# Substitutions in a minibinder for molybdopterin synthase

The target is the molybdopterin synthase catalytic subunit from Planctomycetota.

Target sequence: MTVLARIVGGAVTPACEAGVFARGEGIGAAVRFEGIVRRMEGEREIVALDYQTYDPMAERRLKELAGEIAARHGLRGIAAIHGRGRVAVGEVSFVLWVAAAHRAEALAAVEEFIDRLKRDVPIWKIPVWK

Starting binder sequence: MSKKKKLVKTLEFKAKSGNGKNTFIAKVKIYKDGSDYKGIAKVTKLGKKKIVKELMMTFKDDEDEAEKEMKNIVKFFIKSQNQ

Backbone model:
């Protein structure tokens, strides 16, 4: 079982994800989730979200969460990558890969991870208004 | 096995945003939950009743470290609240 968590400067790019997930024996489902910065924050337009991270705890907590979710759901692998600082509208601020034997575990893991990410990891967003 | 959480510390403090224009009140509770500690903080803007943010963190250290780290997390959050 592979557990990876990292915080990167700016948007999460394809280079940030290189090699974080590999298909392997016993994997029957893999899910990639990405959080994309939308033009609207509530009823106001933004040009970006500025992600504040309480470091080094933010990355440590992200890794701990990934490990806990992997164990709880019996995952074969999990990778979580979150952006720090400015991420523009249309860019990716967060990527989550999960791999499991079956789809139920993978889908449940994604749902729980996202809920807990917002509560348990000291990362928050500041709108950059248009 | 989860055991009954026990409130072990309550604290309240004021802090200003990074630009100094906003003052916030943080009400923090630290609970002992088995071998871990949980901090829950409710942050409000001075003179307002609406909770701006509720923060919850788990700490594996002792009670004093949990309090210290939770307070630092809350202060860091408040520092970013310049709008």
């Amino acid at each position: 079982m592979t557990v990876l968590a990292r915080i990167v400067g700016g948007a999460v790019t394809p280079a940030c994800e290189a090699g974080v997930f590999a298909r392997g024996e016993g994997i029957g489902a893999a899910v990639r989730f990405e959080g994309i910065v939308r033009r609207m924050e509530g009823e106001r337009e933004i040009v970006a979200l500025d992600y504040q991270t309480y470091d080094p705890m933010a990355e440590r907590r992200l890794k701990e969460l990934a490990g806990e979710i992997a164990a709880r759901h019996g995952l074969r692998g999990i990778a979580a990558i979150h952006g720090r600082g400015r991420v523009a509208v249309g860019e990716v601020s967060f990527v989550l890969w999960v791999a499991a034997a079956h789809r139920a575990e993978a889908l449940a893991a994604v749902e729980e991870f996202i809920d807990r990410l917002k509560r348990d990891v000291p990362i928050w967003k500041i709108p950059v208004w248009k | 096995m989860s055991k009954k959480k026990k409130l072990v510390k309550t604290l309240e403090f004021k802090a200003k945003s990074g630009n100094g224009k906003n003052t916030f009140i943080a009400k923090v509770k630290i609970y002992k939950d088995g071998s871990d500690y949980k901090g829950i903080a409710k942050v409000t803007k001075l003179g307002k009743k609406k909770i701006v943010k509720e923060l919850m963190m788990t700490f594996k250290d002792d009670e004093d470290e949990a309090e210290k780290e939770m307070k630092n997390i809350v202060k860091f959050f408040i520092k970013s609240q310049n709008q």

All structures and binding changes here come from computational modelling, not from measurement.

## 1. M57L

What happens to binding if we go with M57L in the starting binder?

Prediction: Modelled binding improves. On strand 4, methionine rests against target D120, V121 and P122, whereas leucine only grazes the target. However, binder K53 and M56 gain hydrogen bonds to the backbones of target K118 and R119, while binder T58 loses one to target R61. The shorter side chain may let the strand settle differently. This mutant becomes the reference, the design on which further substitutions are made.

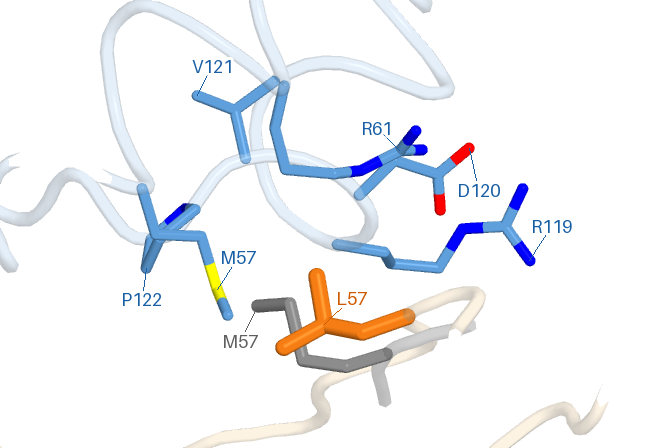
M57L, with the old side chain gray, the new one orange, and target residues, including M57, R61 and P122, blue. Only one of the repeated predictions is pictured each time, with dashes for its possible hydrogen bonds; the description keeps to bonds found in a majority of the models.

## 2. K53V

What does K53V do to binding?

Prediction: It weakens computed binding. The strand 4 lysine hydrogen-bonds to the backbone of target K118. Valine, short and nonpolar, makes no lasting contact, which probably explains the decline. The reference keeps lysine.

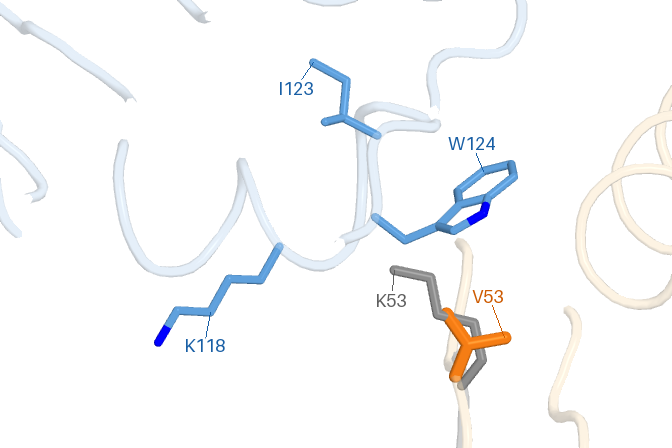
K53V with target K118, I123 and W124.

## 3. S80F

What verdict would you give S80F for binding the target?

Prediction: Unfavourable; predicted binding drops sharply. On helix 1, serine hydrogen-bonds to target W124 and touches I126. Phenylalanine lies against target Q52 and I126, but its ring apparently cannot make up for the lost bond. Serine stays.

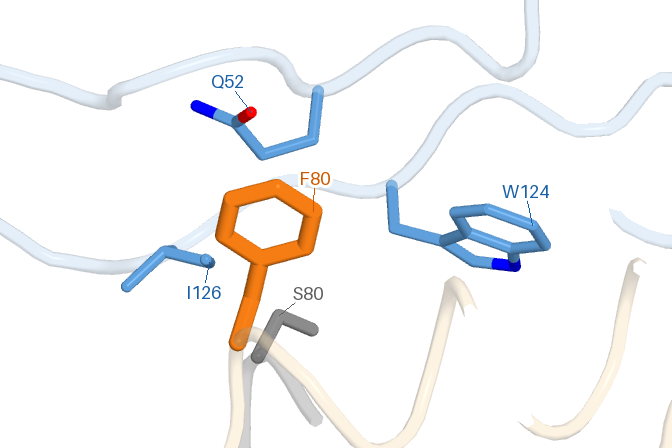
S80F with target Q52, W124 and I126.

## 4. F59Y, F77K and S80W

If you tried F59Y, F77K and S80W together, what outcome would you anticipate?

Prediction: A steep decline in modelled binding. In the reference, F59 on strand 4 touches target M57, while F77 and S80 on helix 1 engage target W124. The mutant cannot be placed reliably, so its contacts are unknown and no single substitution can be blamed. None is kept.

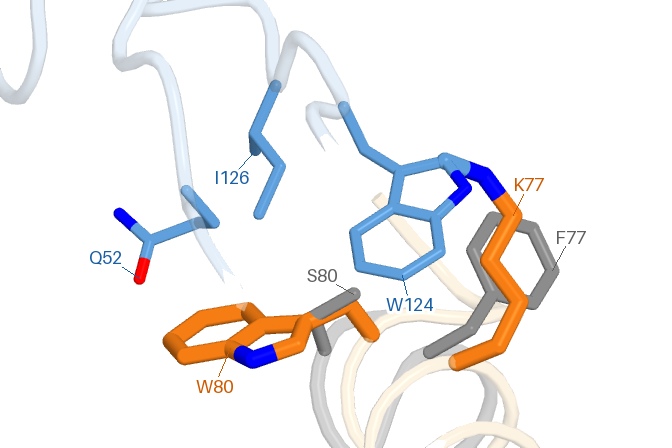
S80W and F77K with target Q52, W124 and I126.

## 5. F77Y

Would one anticipate the F77Y mutant to bind less well than the reference?

Prediction: Yes, weaker binding is anticipated. Either ring on helix 1 meets target W124, but with tyrosine, binder K53, M56 and S80 lose their hydrogen bonds to the target. Accommodating the hydroxyl may shift the interface. Phenylalanine stays.

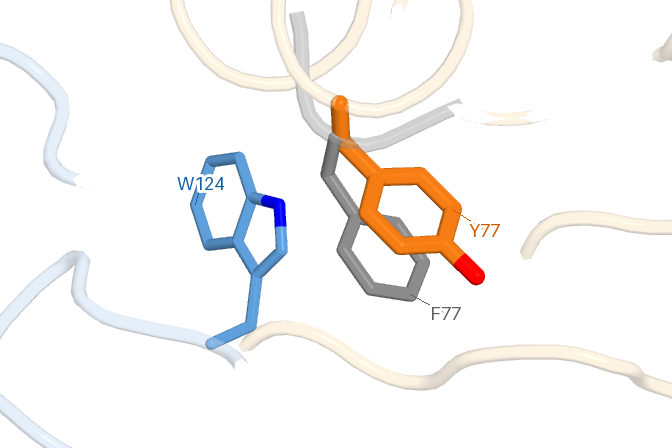
F77Y with target W124.

## 6. L55D

What happens to binding if we go with L55D?

Prediction: Computed binding gets much weaker. Leucine on strand 4 brushes target R119, and aspartate brushes W124 instead. The strand's hydrogen bonds to target K118 and R119 disappear, perhaps because a charge is poorly tolerated where the chains meet. Leucine is retained.

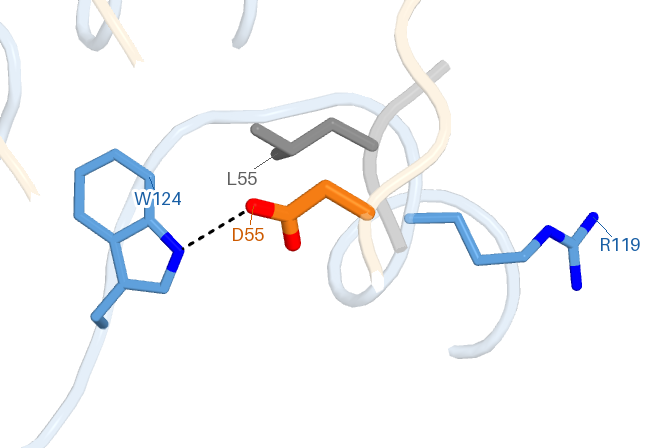
L55D with target R119 and W124.

## 7. Q81N

What does Q81N do to binding?

Prediction: It greatly weakens predicted binding. This loop glutamine lightly touches target W124 and I126, while the shorter asparagine holds no contact. Binder K53, M56 and S80 lose hydrogen bonds as T58 and Q83 gain them, suggesting a less favourable seating. Glutamine stays.

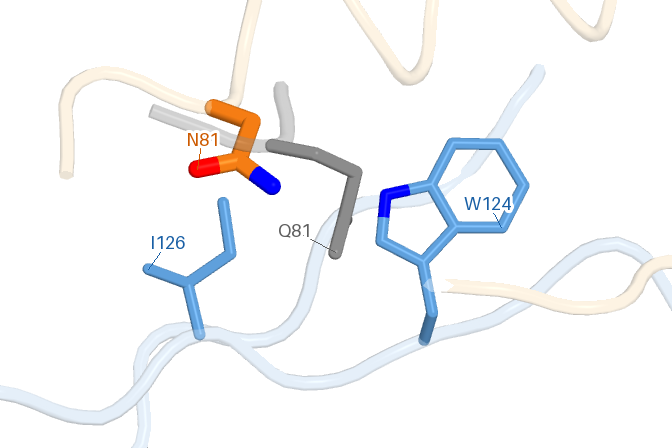
Q81N with target W124 and I126.

## 8. I73S

What verdict would you give I73S?

Prediction: Unfavourable; modelled binding falls a long way. Isoleucine on helix 1 sits against target Y54 and M57, while serine reaches only Y54. A small polar group probably suits this hydrophobic patch poorly, and the substitution is dropped.

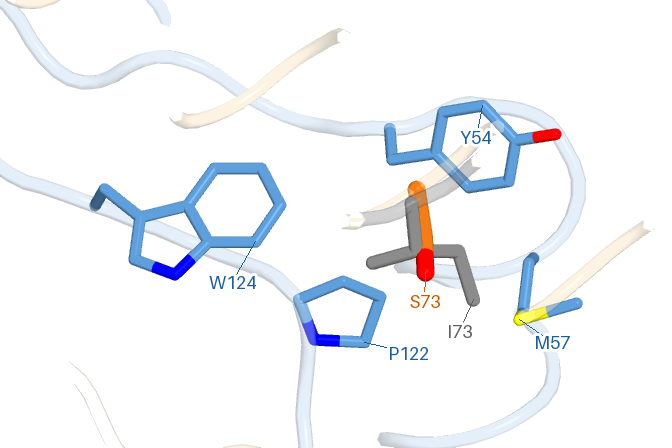
I73S with target Y54, M57, P122 and W124.

## 9. L57G

If you tried L57G in the binder, what would you anticipate?

Prediction: A large decline in computed binding. Leucine skims target M57, R61, D120 and P122, and glycine only R61. The hydrogen bonds from binder K53, M56 and S80 vanish, so leucine may position strand 4 in a way that flexible glycine cannot. The reference stands.

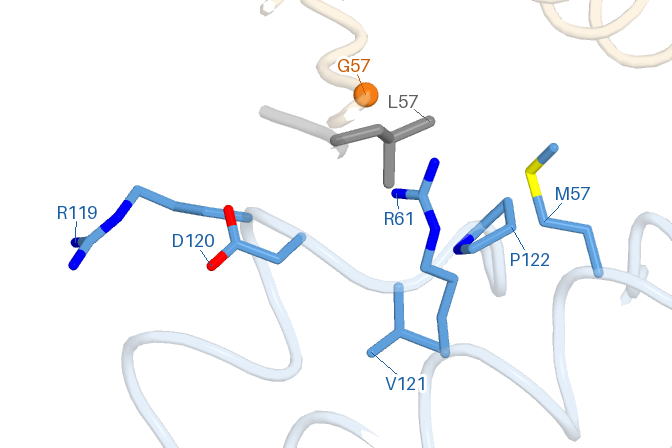
L57G with target M57, R61, D120 and P122.

## 10. M56W, T58P and F76Y

Would one anticipate a mutant with M56W, T58P and F76Y to bind less well than the reference?

Prediction: No; one would anticipate better binding. On strand 4, tryptophan preserves methionine's packing and backbone hydrogen bond with target R119, and proline leans on target R61 where threonine had no stable contact. On helix 1, tyrosine keeps phenylalanine's contacts with target Y54 and W124 but loses T53. Binder L57 also settles against target M57. Closer strand packing may help, but the individual effects cannot be separated. All three enter the reference.

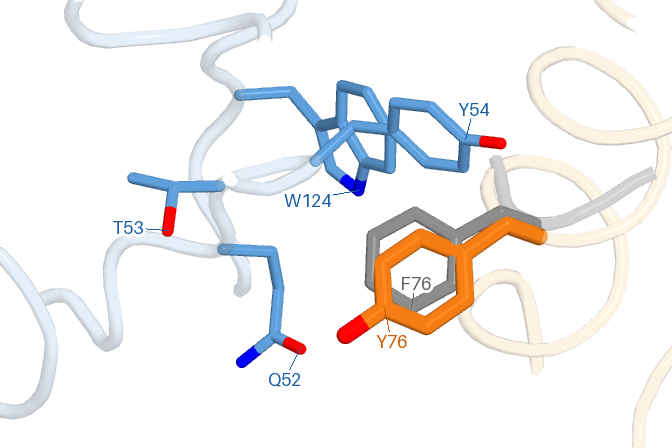
F76Y with target Q52, T53, Y54 and W124.

## 11. E54D, L55M and Q83M

What happens to binding if we go with E54D, L55M and Q83M?

Prediction: Modelled binding gets far weaker. On strand 4, shortening E54 loosens its contact with target R119, and position 55 makes only glancing contacts with either side chain. In the terminal loop, methionine gives up Q83's hydrogen bond and packing with target W129. Any of the three could contribute, and none is kept.

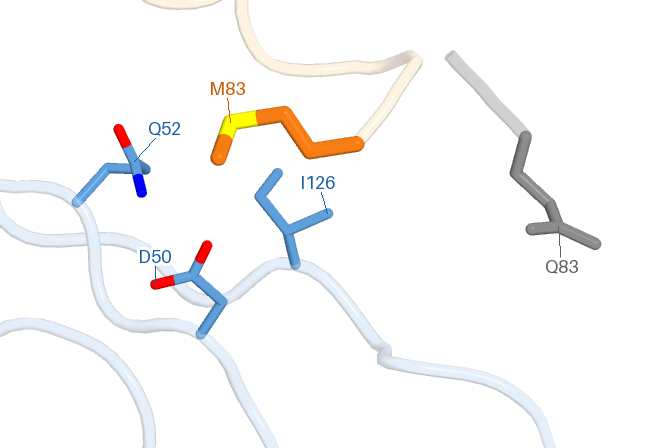
Q83M, with the old binder overlaid on the new pose, and target D50, Q52 and I126.

## 12. I73V

What does I73V do to binding?

Prediction: It strengthens predicted binding. Valine on helix 1 keeps the contact with target Y54 and loses M57, while binder Q83 gains a hydrogen bond to the backbone of target P127. Serine also lost target M57, so staying hydrophobic seems to matter more than reaching that residue. The contacts do not clearly explain the advantage over isoleucine. Valine joins the reference.

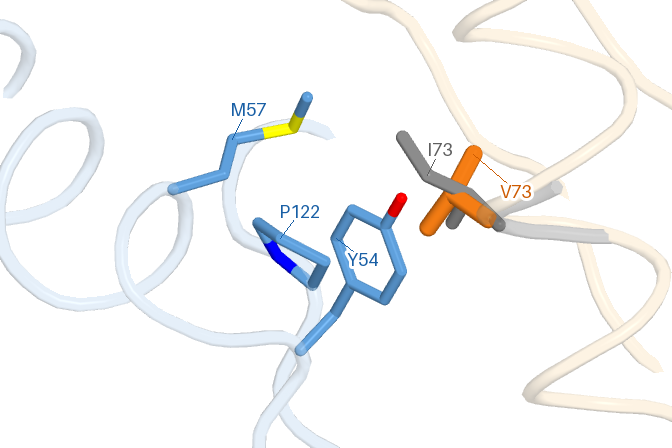
I73V with target Y54, M57 and P122.

## 13. L57S

What verdict would you give L57S?

Prediction: Unfavourable; computed binding goes down steeply. The reference's leucine now nestles against target M57 and R61, while the serine mutant has no dependable placement to inspect. As with glycine, strand 4 probably misses the hydrophobic bulk. Leucine stays.

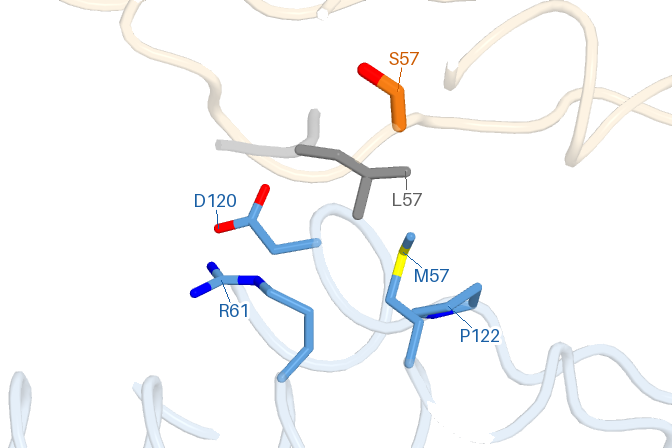
L57S with target M57, R61, D120 and P122.

## 14. P58Q

If you tried P58Q, what outcome would you anticipate?

Prediction: Essentially no change in modelled binding. Like proline, glutamine on strand 4 contacts target R61. It adds hydrogen bonds to target E68 and, through backbone, R60, but binder Q83 loses its bonds to target P127 and W129. Gains and losses may cancel, and proline remains.

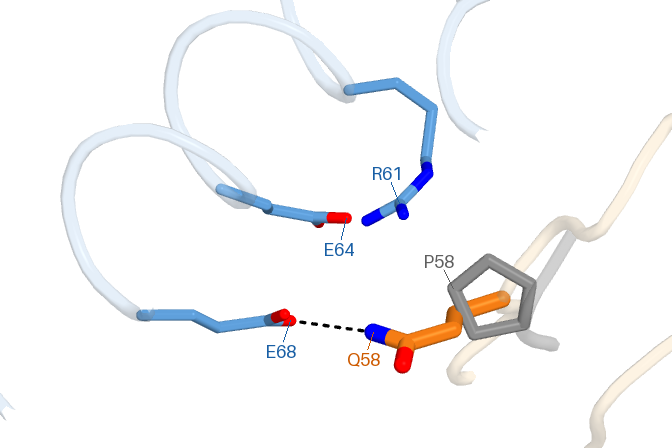
P58Q with target R61, E64 and E68.

## 15. S17T, Y37F and M70F

Would one anticipate a mutant with S17T, Y37F and M70F to bind less well than the reference?

Prediction: Yes, much weaker binding is anticipated. These positions, in a loop, strand 3 and helix 1 respectively, have no persistent target contact before or after. Yet binder K53 and W56 lose their hydrogen bonds to the target, and L57 gains contacts with target D120, V121 and P122. Altered packing within the binder may displace strand 4. All three are discarded.

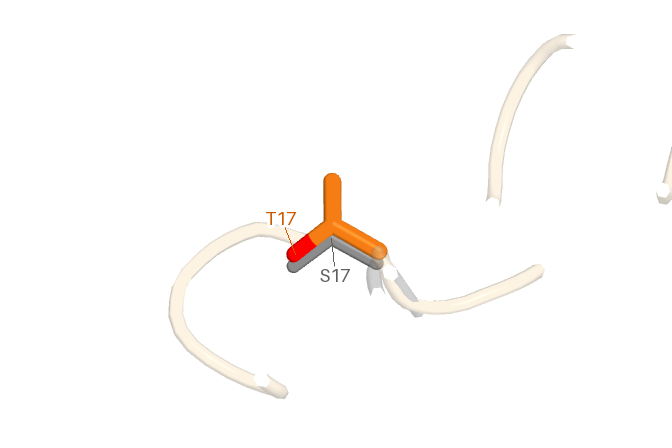
S17T, with the old binder overlaid on the new pose and no target residue near enough to draw.

## 16. S80Y

What happens to binding if we go with S80Y?

Prediction: Computed binding gets weaker. Tyrosine on helix 1 trades serine's hydrogen bond to target W124 for packing against Q52 and I126. Its hydroxyl presumably sits too far out to replace serine's. The reference is unchanged.

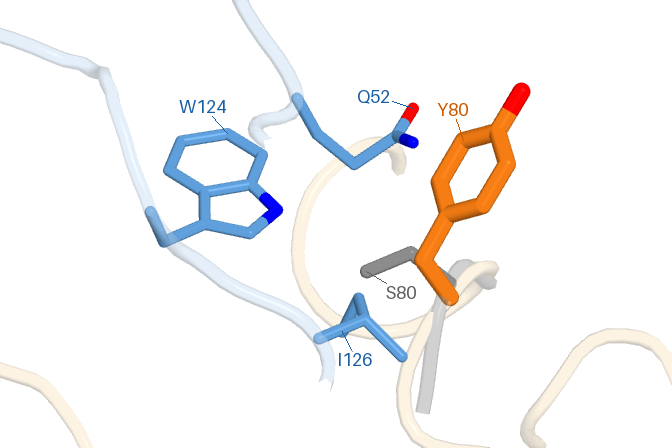
S80Y with target Q52, W124 and I126.

## 17. S80L

What does S80L do to binding?

Prediction: It severely weakens modelled binding. Leucine likewise reaches target Q52 and I126 at the cost of the W124 hydrogen bond, and binder Q83 loses its bond to target P127. New contacts from binder L55, V73 and Y76 apparently do not compensate, so serine is kept.

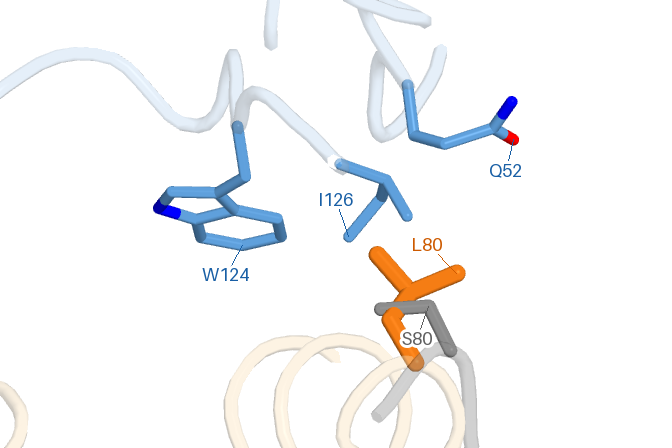
S80L with target Q52, W124 and I126.

## What the target wants

The best design is mutant 12, which carries M56W, M57L, T58P, I73V and F76Y. It is predicted to bind far better than the start, with a confidently modelled interface.

Final sequence: MSKKKKLVKTLEFKAKSGNGKNTFIAKVKIYKDGSDYKGIAKVTKLGKKKIVKELWLPFKDDEDEAEKEMKNVVKYFIKSQNQ

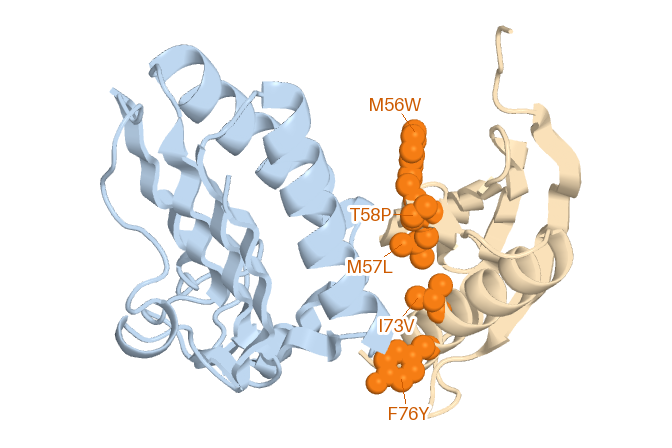
The final complex, with the target pale blue, the binder pale orange and side chains that differ from the start as orange spheres.

Along binder strand 4, the predictions favour lysine at 53 to bond with the backbone of target K118, a backbone hydrogen bond from 56 to target R119, and leucines at 55 and 57 against target P122, M57 and R61. Position 58 accepts proline or glutamine. Binder W56, P58 and Y76 are supported as an improvement only as a group.

Along helix 1, they favour a compact hydrophobic residue at 73 against target Y54, an aromatic ring at 76 and phenylalanine at 77 against target W124, and serine at 80 to hydrogen-bond with that tryptophan. Binder E69 bonds to target Y54, and beyond the helix, binder Q83 bonds to target P127 and W129.

The predictions argue against bulky residues at binder position 80, aspartate at 55, glycine or serine at 57, serine at 73 and asparagine at 81. Even positions with little direct contact deserve care, since changing them can cost strand 4 its modelled hydrogen bonds to the target.